The target is a DUF6862 domain-containing protein from Escherichia coli.

Target sequence: MSEKTELEIAKQTLKNSKDPAEREKAQQKYDALLEKDISSDQEVIDACGNGKAATAGCATERAKAYAAKAGYETGNYNNQASNMYPDAYGQIVNLLNITSVDAQNQQQVKDAMVTYAMT

Starting nanobody, numbered sequentially along the chain: QVQLVESGGGLVQAGASLRLSCAASGSIDPYDIITMGWYRQAPGKQRELVAAITASGRRTNYADSVKGRFTISRDRAKNMVYLQMNSLKPEDTAVYYCNFAWRESHGYAESWGQGTQVTVSS

All structures and binding outcomes here are computed predictions, untested by experiment.

## Mutant 1: positions 59, 103 and 105

The predicted effect of R59->K, R103->A and S105->Y on binding is strongly unfavorable. In the parent, here the starting nanobody, R59 and R103 form salt bridges with target E35 and D37, respectively, while S105 rests against target D87. The mutant cannot be placed reliably on the target, and no single mutation can be blamed.

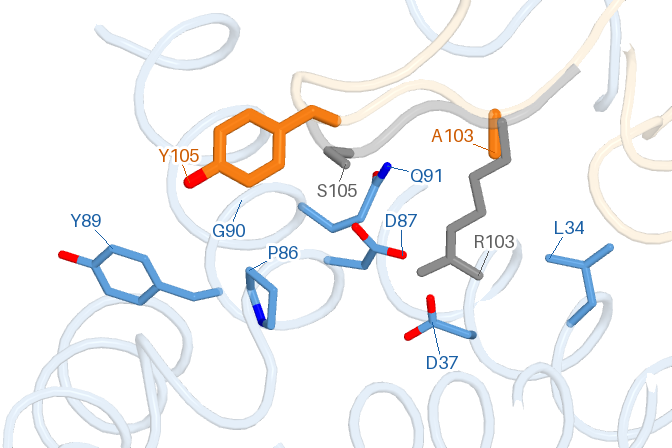
R103->A and S105->Y overlaid on the parent's pose near target D37, D87 and Q91, with old side chains gray, new ones orange and target residues blue. In every panel, a dashed line is a polar contact in that particular model; only those that persist from model to model count as bonds in the text.

## Mutant 2: positions 35, 58 and 106

Together, T35->I, R58->L and H106->Y are expected to improve binding. In CDR1, isoleucine keeps threonine's contacts with target Y116 and M118 and adds I38, plausibly suiting this hydrophobic patch. Binder L58 lies against target D31 and E35, which arginine only grazes. Binder Y106 reaches beyond target G90 to V93 and N94 and hydrogen-bonds to N97. Better packing at any of these sites may contribute, and the triple mutant becomes the parent.

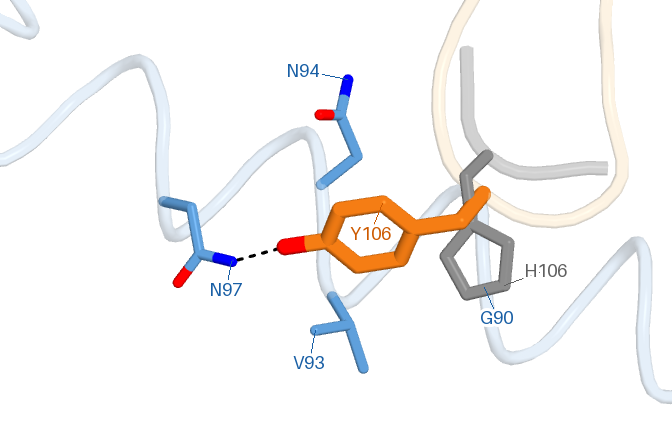
H106->Y beside target G90, V93, N94 and N97.

## Mutant 3: position 103

Computed affinity following R103->P turns out far lower. The parent's arginine pairs with target D37 and D41 and touches Q91. Proline removes the charge and constrains the CDR3 backbone, either of which may explain why no dependable binding geometry emerges.

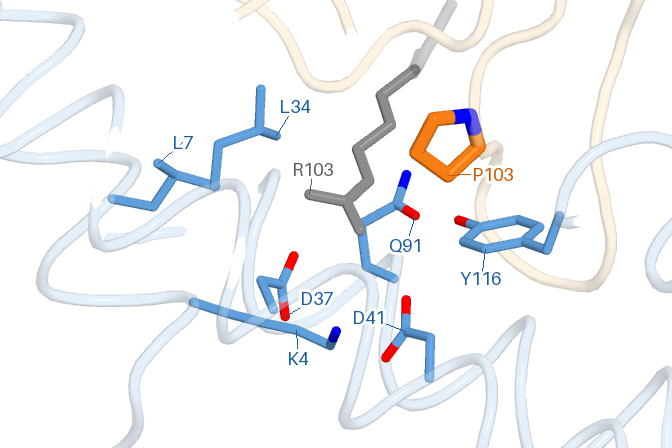
R103->P overlaid on the parent's pose near target D37, D41 and Q91.

## Mutant 4: position 59

For R59->L, the modelled effect on binding is strongly unfavorable. This CDR2 arginine forms a salt bridge with target E35 and a hydrogen bond to the backbone of target M118. Leucine still touches E35 but can make neither bond, suggesting that packing alone is insufficient here.

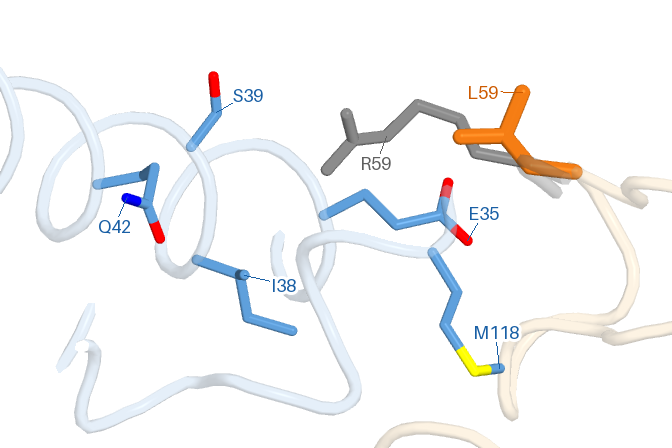
R59->L beside target E35 and M118.

## Mutant 5: positions 32 and 59

The pair D32->E and R59->E is expected to weaken binding greatly. The first lengthens the side chain that pairs with target K11, and the second puts a negative charge opposite target E35. Repulsion is a reasonable suspect, but the mutant yields no trustworthy complex, and either mutation may contribute.

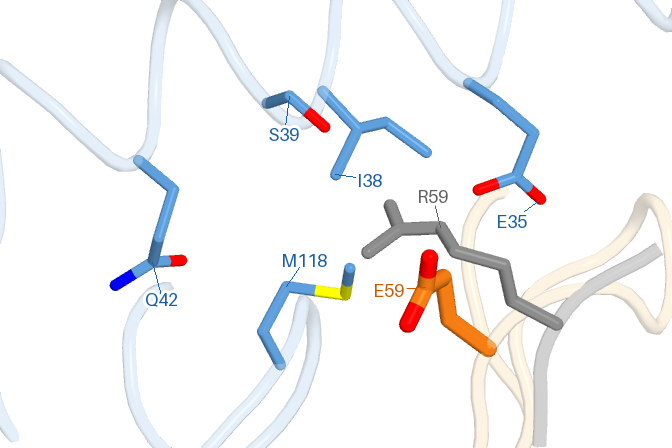
R59->E near target E35, S39 and M118.

## Mutant 6: position 56

Predicted affinity after S56->R is far lower. The small CDR2 serine sits against target D31 and hydrogen-bonds to E35. Although arginine seems to complement these acids, the mutant finds no convincing placement. Its bulk probably outweighs any benefit of charge.

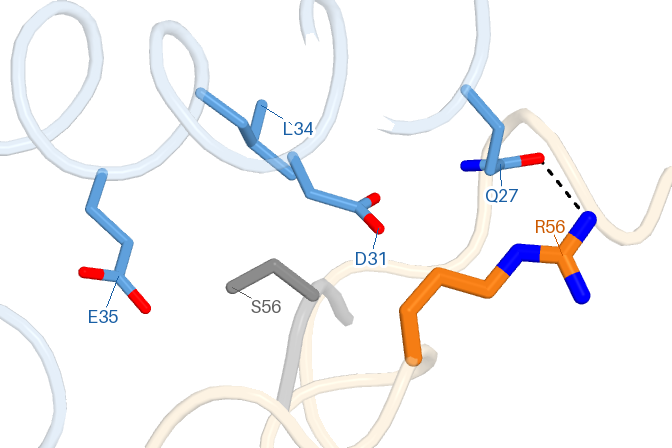
S56->R beside target D31 and E35.

## Mutant 7: positions 31, 53 and 108

The computed effect of Y31->F, I53->T and Y108->D on binding is strongly unfavorable. Phenylalanine keeps the ring that meets target K11, L14 and Y30 but lacks the hydroxyl that bonds to Q27. Binder I53 only brushes target M118, while Y108->D removes a ring lying against target A112 and T115. With no reliable model of the complex, the cause remains unresolved.

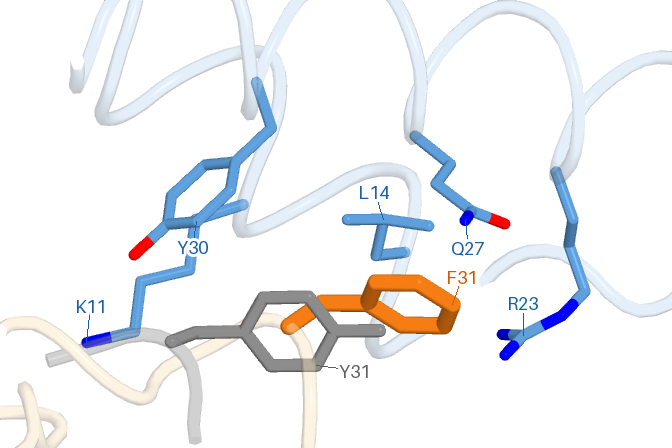
Y31->F among target K11, L14, Q27 and Y30.

## Mutant 8: position 108

Y108->K is expected to improve binding. Lysine trades tyrosine's contacts with target A112 and T115 for a salt bridge to D41, a hydrogen bond to Q91 and packing against Y116. A long, positive side chain apparently suits this acidic neighborhood, where aspartate could be repelled. Meanwhile, binder R103 loses both salt bridges but escapes the like charge of target K4 and bonds to target Y30. This mutant becomes the parent.

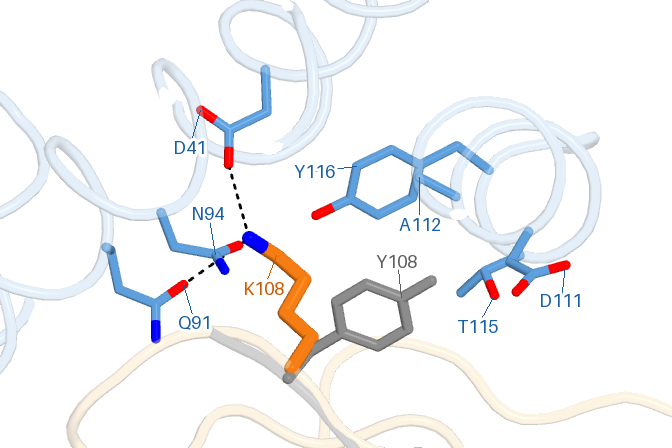
Y108->K among target D41, Q91, A112, T115 and Y116.

## Mutant 9: position 99

Modelled affinity following N99->S turns out lower. Neither residue makes a persistent contact with the target, so direct interactions do not explain the result. Binder I34, R103 and E104 all lose contacts, perhaps because asparagine helps support the loops.

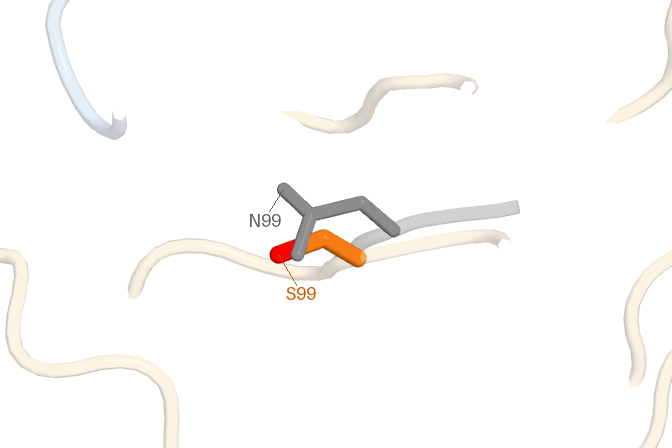
N99->S, with no target residue near enough to be drawn.

## Mutant 10: position 29

The predicted effect of D29->E on binding is unfavorable. The CDR1 aspartate forms a salt bridge with target K15, which glutamate scarcely contacts, and nearby binder Y31 loses its hydrogen bond to target Q27. Since charge is conserved, the extra methylene probably spoils the geometry.

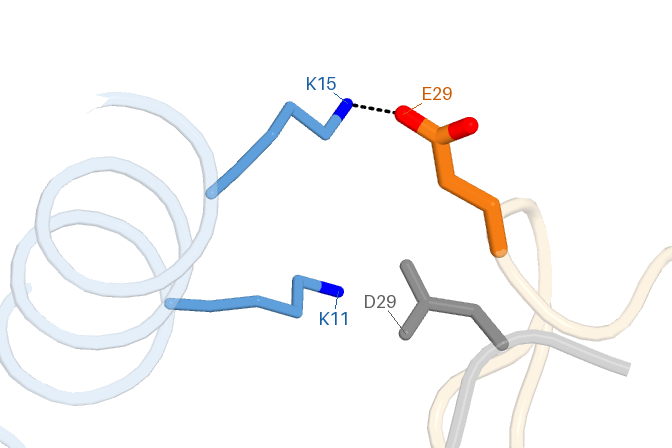
D29->E near target K11 and K15.

## Mutant 11: positions 105 and 106

S105->G with Y106->G is expected to leave binding about as it is. The glycines give up serine's hydrogen bond to target D87 and most of tyrosine's packing against target G90, V93 and N94. New contacts, from binder N61 to target T119 and binder A101 to target V114, may compensate. The parent is retained.

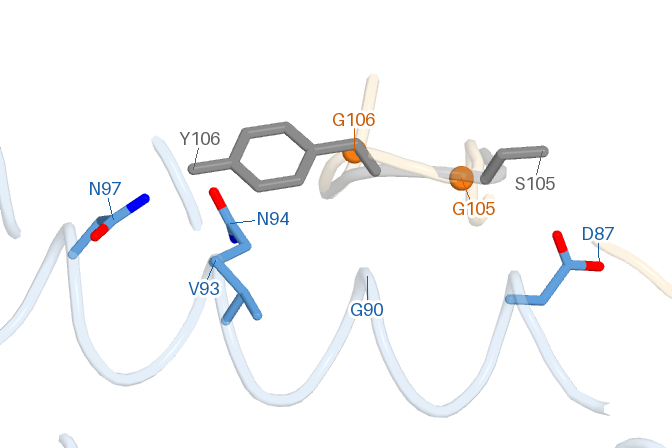
S105->G and Y106->G near target D87, G90, V93 and N94.

## Mutant 12: positions 31, 53 and 107

Computed affinity after Y31->M, I53->L and G107->E is far lower. Methionine preserves contact with target K11 and Y30 but loses L14 and Q27. Binder L53 has no lasting target partner, and E107 lacks glycine's backbone hydrogen bond to target Q91. The nanobody also shifts on the target, and the three contributions cannot be separated.

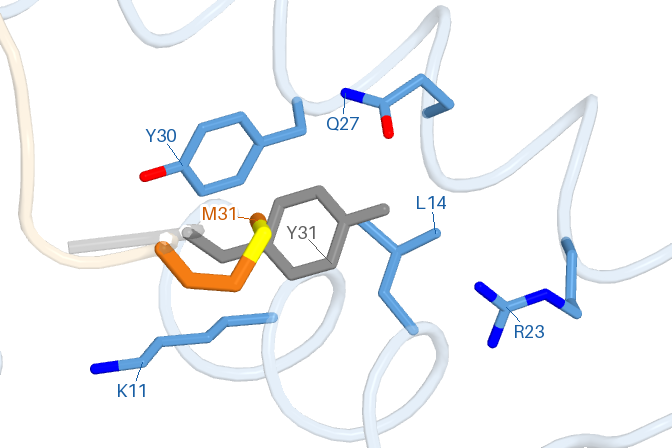
Y31->M among target K11, L14, Q27 and Y30.

## Mutant 13: position 107

G107->K has an unfavorable predicted effect on binding. The backbone bond to target Q91 again disappears, and lysine gains no stable contact in return. Binder E104 and S105 also lose hydrogen bonds. Because side chains of either charge accompany loss of the Q91 bond, the loop may depend on glycine's small size or flexibility.

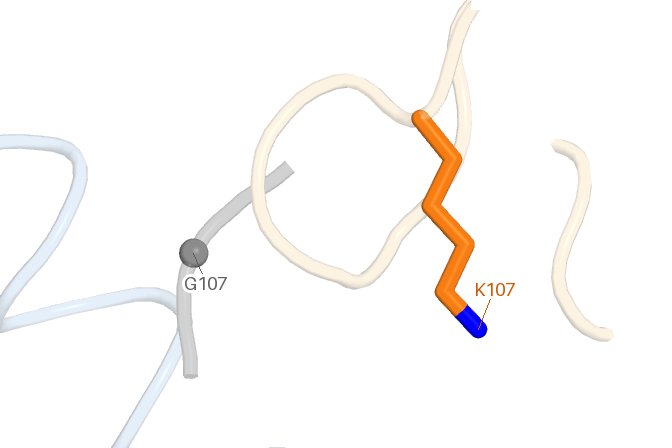
G107->K, with the parent overlaid on the mutant's pose and no target residue near enough to be drawn.

## Mutant 14: positions 33, 56 and 58

Combining I33->V, S56->A and L58->S is expected to weaken binding greatly. Binder I33 only skims target Y30 and L34, whereas S56 and L58 both engage target D31 and E35. Losing the hydroxyl at 56 and the bulk at 58 may loosen CDR2, though no credible complex emerges to support this reading.

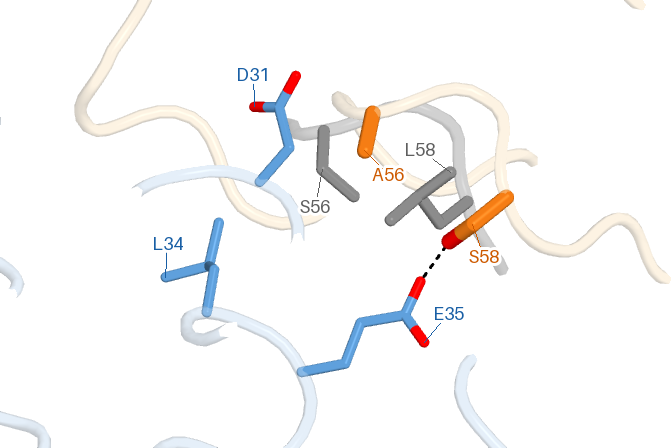
S56->A and L58->S beside target D31, L34 and E35.

## Mutant 15: positions 55 and 104

Predicted affinity following A55->Y and E104->G turns out higher. Alanine hardly reaches target L34, while tyrosine settles against target Y30. At binder position 104, the backbone hydrogen bond moves from target Q91 to N94. Added aromatic packing, a more flexible CDR3 or both may be responsible, and both mutations are kept.

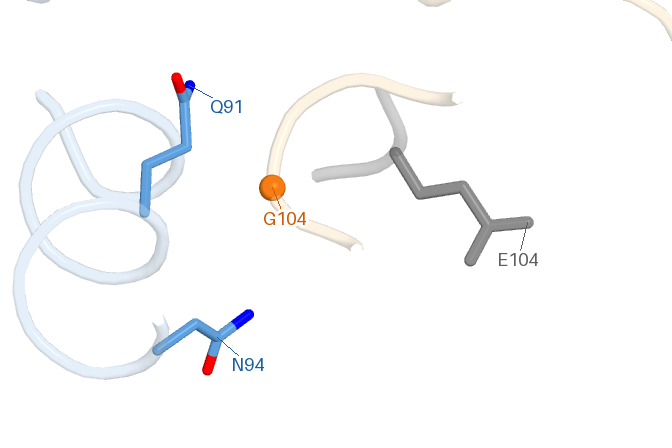
E104->G near target Q91 and N94, with the parent overlaid on the mutant's pose.

## What the predictions favor

Mutant 15 is the best design overall, with far better predicted binding than the starting nanobody. It carries T35->I, A55->Y, R58->L, E104->G, H106->Y and Y108->K.

Final sequence: QVQLVESGGGLVQAGASLRLSCAASGSIDPYDIIIMGWYRQAPGKQRELVAAITYSGLRTNYADSVKGRFTISRDRAKNMVYLQMNSLKPEDTAVYYCNFAWRGSYGKAESWGQGTQVTVSS

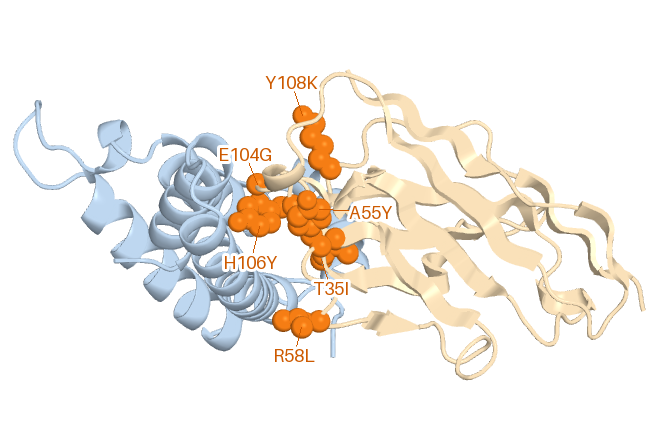
The final complex, with the target pale blue, the binder pale orange and side chains that differ from the start as orange spheres.

In CDR1, the predictions favor short acids at 29 and 32 facing target K11 and K15, tyrosine at 31, and a hydrophobic residue at 35 against target I38 and M118. In CDR2, they favor a small hydrogen-bonding residue at 56 and arginine at 59, both engaging target E35, with Y55 and L58 adding packing. In CDR3, they favor N99, R103, G107 and K108, alongside G104 and Y106. That tyrosine is widely engaged in the final complex, including with target K4, D41 and Y116, although it appears dispensable in mutant 11.

The evidence is clearest where single mutations isolate a position. These argue against lengthening binder D29, shortening N99, placing bulk at 56 or 107, removing the charge and hydrogen bonding of R59, or introducing proline at 103.